# Mutational analysis of a minibinder against a fungal EH domain

The target was the EH domain of Increased rDNA silencing protein 4 from Coccidioides immitis: ERKRYEEVWEANRGVARFGVMHDPNVDQKVIRKSLAYEDLVVDLVVRDIWSRSRLPQAELAKIWKLVSHDAVGMLSREEFVVGMWLIDQCLKGHGLPTNVPKSVWKSVQ

The starting design was a 66-residue minibinder: SEEEFDDESFQIEWPKDPKGFEILLLIYKILYKFFVKSGNVIDAKRVKRAYRIALRNYKKLLKKKQ

The site was largely helical. It offered nonpolar target residues, including Phe18, Val30, Tyr37, Val42, Leu44, Trp64 and Met74, interspersed with the charged Arg17, Lys33, Asp43, Arg47 and Asp48, and a loop running from Ala71 to Met74.

Every structure and outcome here was computed, not measured in an assay. Each mutant was made from, and compared with, the best design so far, called the reference. The first reference was the starting design, which could not be placed reliably on the target.

## 1. K37T and R46H

The K37T and R46H mutant ranked as poorly as the reference. Replacing a positively charged residue in each binder helix left the binding mode unresolved, so no contacts could be interpreted. Neither mutation was kept.

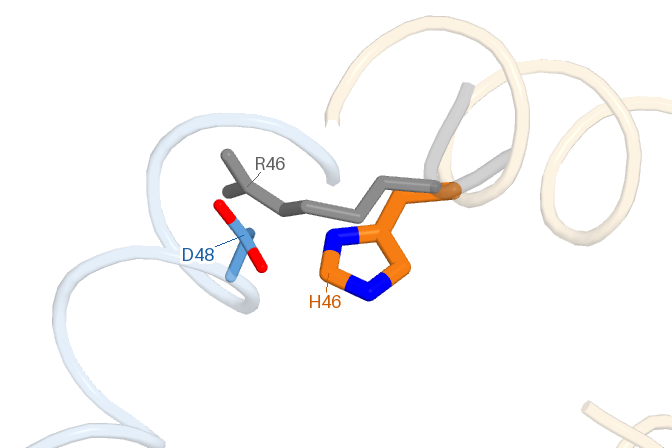
R46H near target Asp48, with the old binder laid onto the new pose, the old side chain gray, the new one orange and the target residue blue. In every panel, a dashed line is a polar contact in that particular model; the discussion ignores those that don't recur across predictions.

## 2. Q11P, E13N, I23V and F34Q

Combining Q11P, E13N, I23V and F34Q left the ranking equally poor. The first two lay in the binder's loop and the others in helix 1. The complex still had no dependable geometry, and the starting design remained the reference.

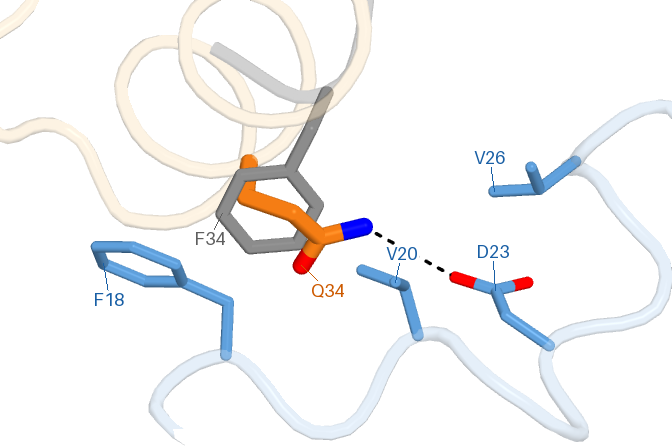
F34Q with target Phe18, Val20, Asp23 and Val26.

## 3. W14Y and G20A

With W14Y and G20A, predicted affinity increased. A defined pose emerged, in which binder Tyr14 in the loop grazed target Ala71, and Ala20 in helix 1 grazed target Tyr37 and Val72. Such light contacts hardly explained the gain. Alanine favors helices more than glycine does and may have steadied helix 1, but neither mutation was tested alone. Both were carried forward.

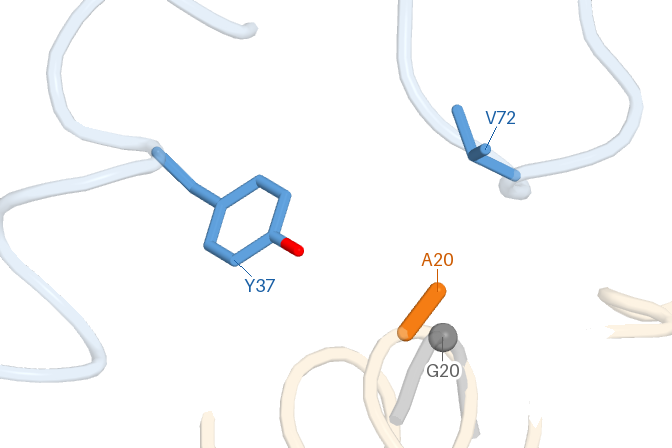
G20A with target Tyr37 and Val72, the old binder laid onto the new pose.

## 4. E8N, K19D, F35Y and R46Y

The set E8N, K19D, F35Y and R46Y was predicted to strengthen binding. In helix 2, binder Arg46 had made no lasting contact, whereas Tyr46 lay against target Leu44 and Arg47 and hydrogen-bonded to the latter. A neutral ring plausibly suited this neighborhood better than another positive charge. Binder Tyr35 brushed target Asp48, Asn8 brushed target Gln57, and Asp19 remained unengaged. Although binder Lys33 lost its salt bridge to target Asp23, all four mutations entered the reference.

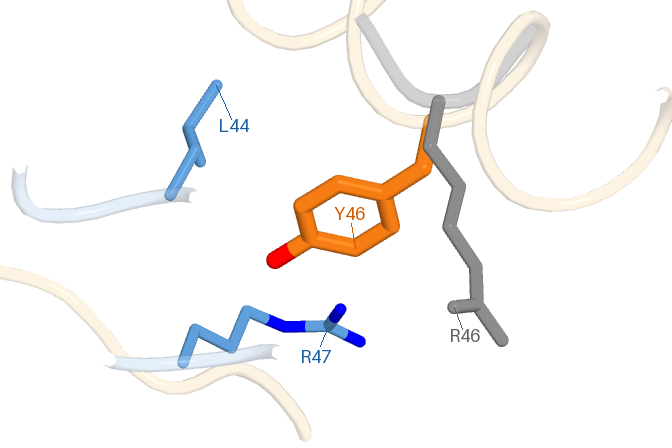
R46Y with target Leu44 and Arg47.

## 5. P15F, L31D and Y46E

The P15F, L31D and Y46E mutant ranked far worse and was discarded. In the reference, binder Pro15 had rested on target Val72, Leu31 on target Phe18 and Val45, and Tyr46 on target Leu44 and Arg47. The mutant had no reliable pose. Introducing carboxylates against nonpolar surface was a likely cost, though inseparable from the loss of proline.

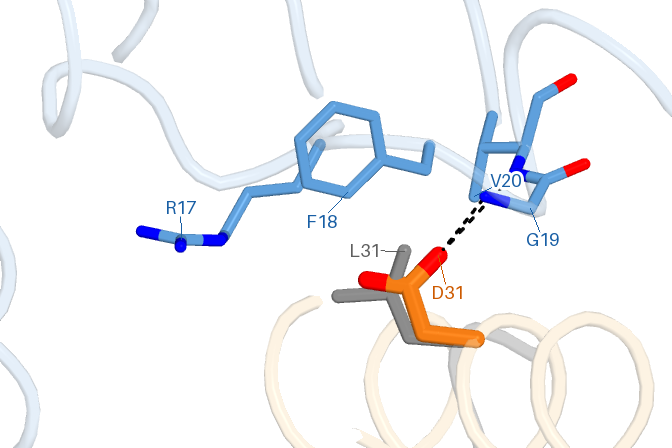
L31D with target Arg17, Phe18, Gly19 and Val20, the old binder laid onto the new pose.

## 6. L31I and Y46I

The modelled interaction got weaker with L31I and Y46I. Binder Ile31 kept target Phe18 but lost Val45, and Ile46 reproduced neither the packing nor the hydrogen bond of tyrosine. Binder Phe10 also lost target Val46 and Ala61. Isoleucine, shorter and without a hydroxyl, probably could not reach the target from position 46. The reference was unchanged.

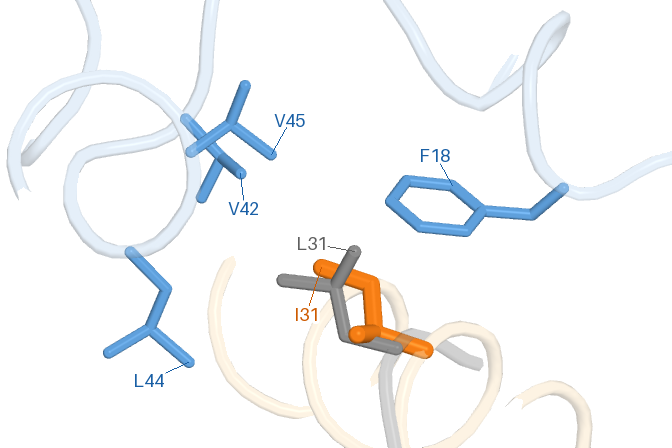
L31I with target Phe18, Val42, Leu44 and Val45.

## 7. I12T, I27L, F34Q and L55K

Predicted affinity decreased with I12T, I27L, F34Q and L55K, and none was kept. Binder Thr12 hydrogen-bonded to target Asp43 but gave up isoleucine's contacts with Trp64 and Gly73. Binder Leu27 met target Phe18 in place of Val15, Val42 and Met74. Binder Gln34 traded packing against target Phe18 for a hydrogen bond to Arg17, while position 55 stayed off the interface. The new polar contacts apparently did not repay the lost packing.

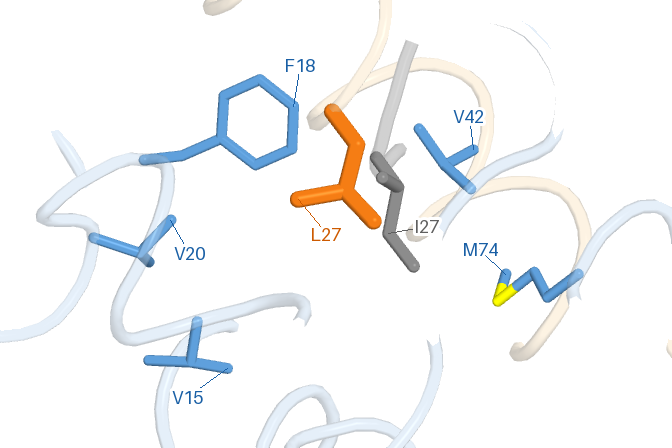
I27L with target Val15, Phe18, Val20, Val42 and Met74.

## 8. N8D, I27Y and I30L

The N8D, I27Y and I30L mutant scored above the reference and replaced it. Binder Tyr27 retained target Val15, Val42 and Met74 and also reached Gly14, suggesting that the larger ring filled this surface better. Binder Leu30 kept only target Phe18, and Asp8 had no stable partner. Elsewhere on helix 1, Asp19 gained a salt bridge to target Lys33 and Ala20 settled against target Tyr37, so the benefit may have been distributed.

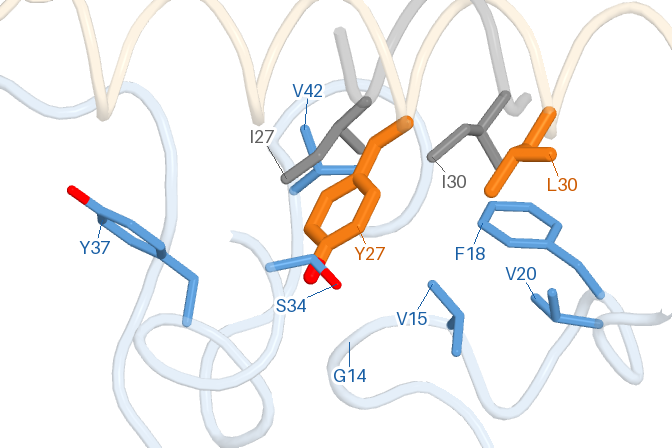
I27Y and I30L with target Gly14, Val15, Phe18, Val20, Ser34, Tyr37 and Val42.

## 9. F5L, P15L, D19Q and L26N

Together, F5L, P15L, D19Q and L26N were predicted to weaken binding greatly. The binder could no longer be positioned with confidence. Its Phe5 had been unengaged, but Pro15 had contacted target Val72, Asp19 had paired with target Lys33, and Leu26 had covered target Val26 and Val30. Polar asparagine probably suited those valines poorly, although the other changes may have contributed. The mutant was dropped.

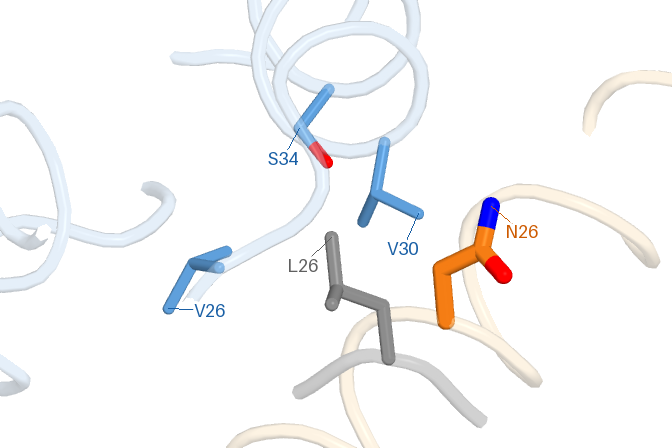
L26N with target Val26, Val30 and Ser34.

## 10. F10I and E13V

F10I and E13V left predicted affinity about the same and were not retained. Binder Ile10 preserved phenylalanine's contacts with target Val46, Arg47, Leu60 and Trp64, but not Trp50. Binder Val13 packed against target Ala71 and formed a backbone hydrogen bond with Gly73, while binder Asp19 lost its salt bridge. An aliphatic residue thus appeared acceptable at position 10, at least alongside Val13.

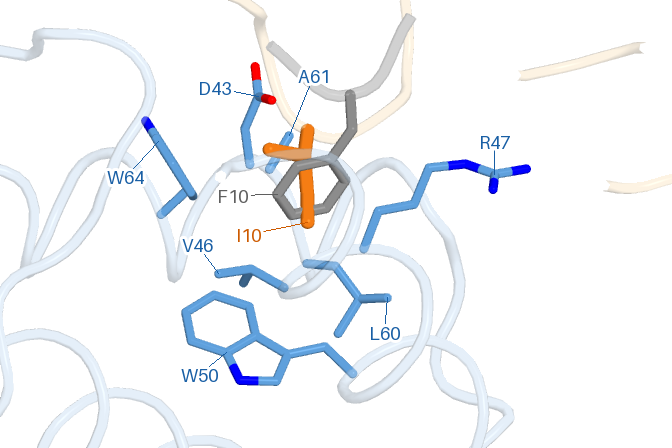
F10I with target Val46, Arg47, Trp50, Leu60 and Trp64.

## 11. Q11A and Y46R

The Q11A and Y46R mutant scored far below the reference and was set aside. Binder position 11 had no persistent contact before or after. Binder Arg46 lost tyrosine's hydrogen bond and packing with target Arg47 and merely skimmed Asp48, and the salt bridges from binder Asp19 and Glu22 to target Lys33 disappeared. Position 46 was the likelier cause, perhaps through repulsion between the arginines.

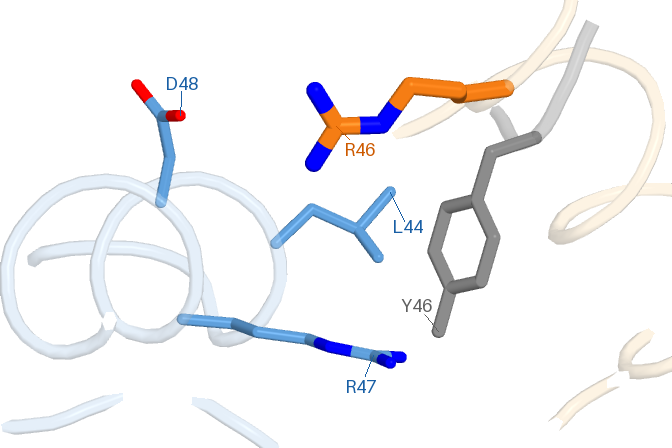
Y46R with target Leu44, Arg47 and Asp48.

## 12. F5Y, D19Y and L31A

With F5Y, D19Y and L31A, the modelled interaction was essentially unchanged, and the reference stood. Binder Ala31 kept target Phe18 but lost Leu44 and Val45. Binder Tyr19 forfeited the salt bridge to target Lys33, and Tyr5 stayed free. New packing, such as binder Ala20 against target Val72, may have compensated. Neither a large residue at 31 nor an acid at 19 seemed indispensable.

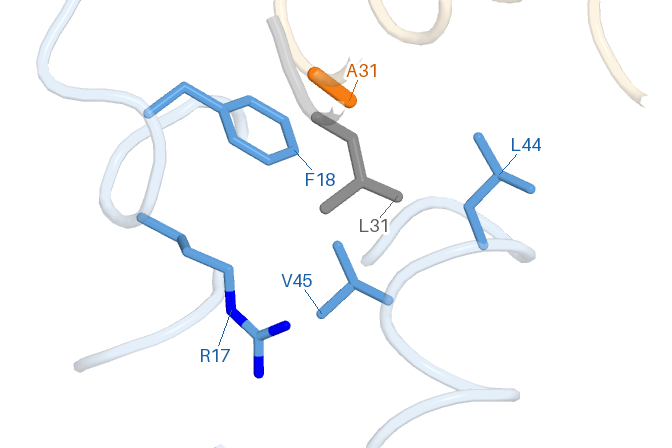
L31A with target Arg17, Phe18, Leu44 and Val45.

## 13. F10E and Y14N

Predicted affinity decreased sharply with F10E and Y14N, which were rejected. Binder Phe10 had nestled among target Val46, Arg47, Trp50, Leu60 and Trp64, whereas Glu10 lay against target His69. Binder Asn14 lost a marginal contact with target Ala71. The loop had relocated, probably because burying a charge in that largely hydrophobic pocket was costly.

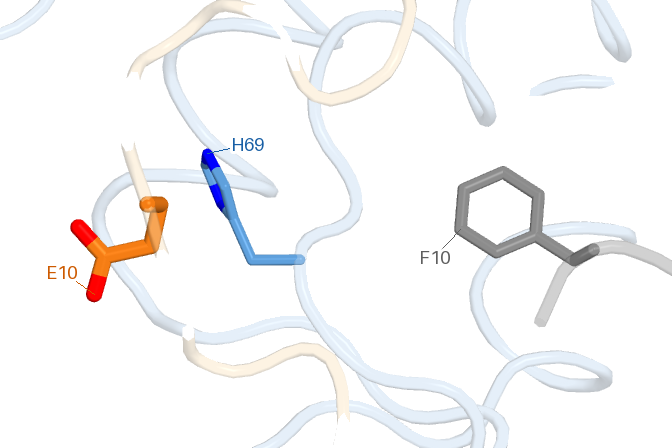
F10E with target His69, the old binder laid onto the new pose.

## 14. E4W and P15M

The E4W and P15M mutant ranked worse and was not kept. Unlike the original glutamate, binder Trp4 reached target Asp43, Leu44 and Arg47, but Met15 lost proline's contact with target Val72. Binder Phe5 also took over target Arg47 and Leu60 from binder Phe10. The added packing may have competed with the existing arrangement, and removing proline may have loosened the loop.

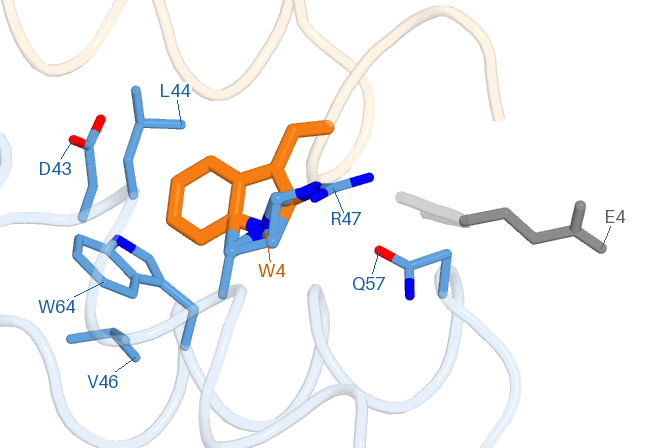
E4W with target Asp43, Leu44, Val46, Arg47, Gln57 and Trp64, the old binder laid onto the new pose.

## 15. P15E and I23Q

P15E and I23Q made the modelled interaction much weaker. Binder Glu15 still touched target Val72 but sat near the like charge of Asp70. Binder Gln23 hydrogen-bonded to target Ser34 and kept Tyr37, while losing isoleucine's packing against Lys33 and Met74. Binder Phe10 also slipped from target Leu60 and Trp64. Repulsion and reduced nonpolar contact were both plausible causes, and neither mutation was retained.

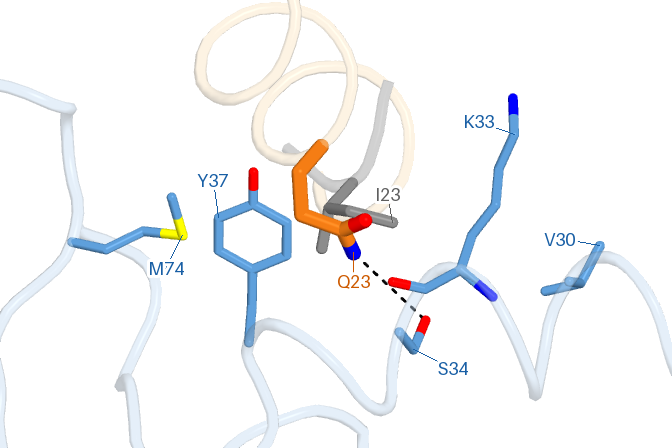
I23Q with target Val30, Lys33, Ser34, Tyr37 and Met74.

## 16. E3L, I23Y, Y27L and L30M

The mutant carrying E3L, I23Y, Y27L and L30M scored far below the reference, which stayed in place. The pose shifted and the salt bridges to target Lys33 were lost. Binder Tyr23 kept most of isoleucine's partners, but Leu27 retained only target Val42. Binder Met30 moved from target Phe18 to Val20, Asp23 and Val26, and Leu3 was unengaged. Adding bulk at 23 while removing it at 27 may have unseated helix 1.

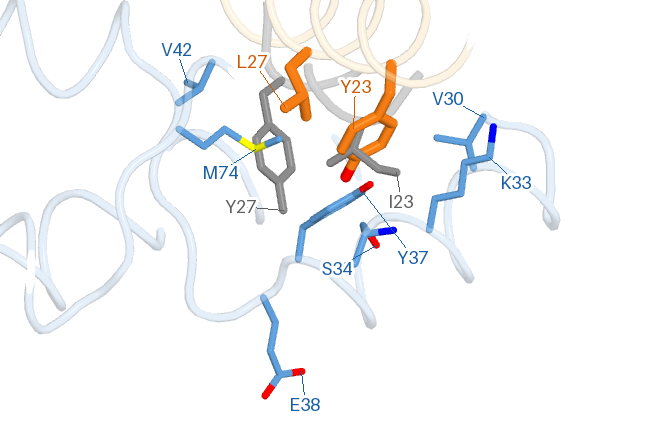
I23Y and Y27L with target Lys33, Ser34, Tyr37, Val42 and Met74.

## 17. I23V and F34E

I23V and F34E were predicted to strengthen binding, and both were carried forward. Binder Glu34 replaced phenylalanine's packing against target Arg17 and Phe18 with a salt bridge to Arg17. Binder Val23 lost target Met74 but kept Lys33, Ser34 and Tyr37. Binder Asp17 gained a hydrogen bond to target Tyr37, while Tyr46 lost its own to target Arg47. Charge pairing and a compact nonpolar residue may each have helped. I23V had not rescued mutant 2, so any benefit from it probably depended on context.

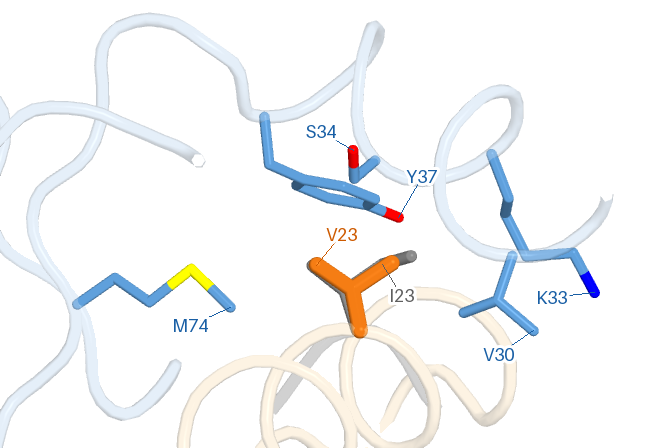
I23V with target Val30, Lys33, Ser34, Tyr37 and Met74.

## 18. I12H, V23N and Y35R

With I12H, V23N and Y35R, predicted affinity decreased, and the reference was retained. Binder His12 kept isoleucine's partners and added a hydrogen bond to target Asp43. Binder Asn23 hydrogen-bonded to target Lys33 and Tyr37 but lost Ser34. Binder Arg35 abandoned tyrosine's hydrogen bond and packing with target Asp48, forming no salt bridge in return. The new hydrogen bonds may not have offset that loss and the cost of desolvating polar groups.

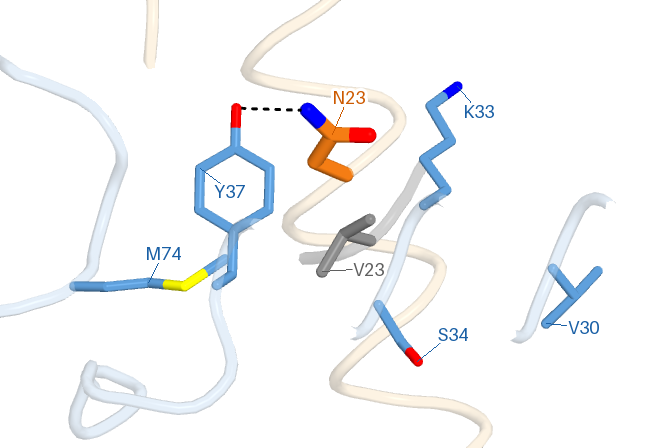
V23N with target Val30, Lys33, Ser34, Tyr37 and Met74.

## The final design and the target's preferences

Mutant 17 was the best overall, ranking far better than the start, with a confidently predicted interface. It carried E8D, W14Y, K19D, G20A, I23V, I27Y, I30L, F34E, F35Y and R46Y.

Its sequence was: SEEEFDDDSFQIEYPKDPDAFEVLLLYYKLLYKEYVKSGNVIDAKYVKRAYRIALRNYKKLLKKKQ

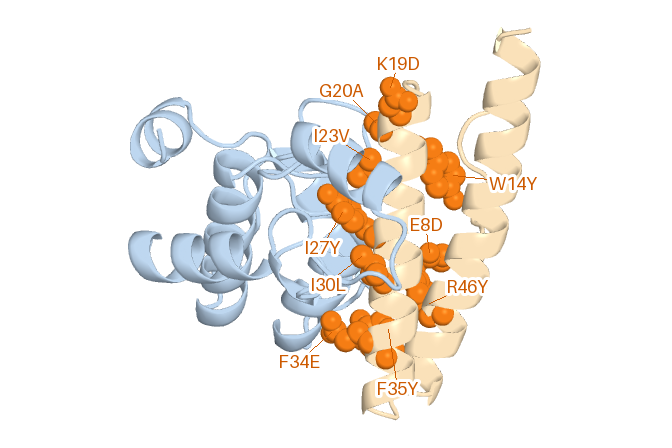
The final complex, with the target pale blue, the binder pale orange and side chains differing from the start as orange spheres.

The predictions favored a hydrophobic core with polar partners at its edges, although mutations always came in groups and individual roles remained inferences. In the binder's loop, they favored phenylalanine or isoleucine at 10 against target Leu60 and Trp64, isoleucine at 12 beside target Trp64, and proline at 15 on target Val72. Along helix 1, they favored alanine at 20 and valine or isoleucine at 23 against target Tyr37, leucine at 26 on target Val30, tyrosine at 27 across target Val15, Val42 and Met74, and nonpolar residues at 30 and 31 over target Phe18. Binder Leu24, Tyr28 and Val47 covered target Val42 or Leu44 but were never varied.

Around this core, the preferred designs placed acids opposite target Lys33 and Arg17, and tyrosines at binder positions 35 and 46 against target Asp48 and Arg47, respectively. The predictions disfavored designs with acids at binder positions 10 or 31, polar residues at 12, 23 or 26, leucine at 27, or any tested replacement of Pro15 or Tyr46.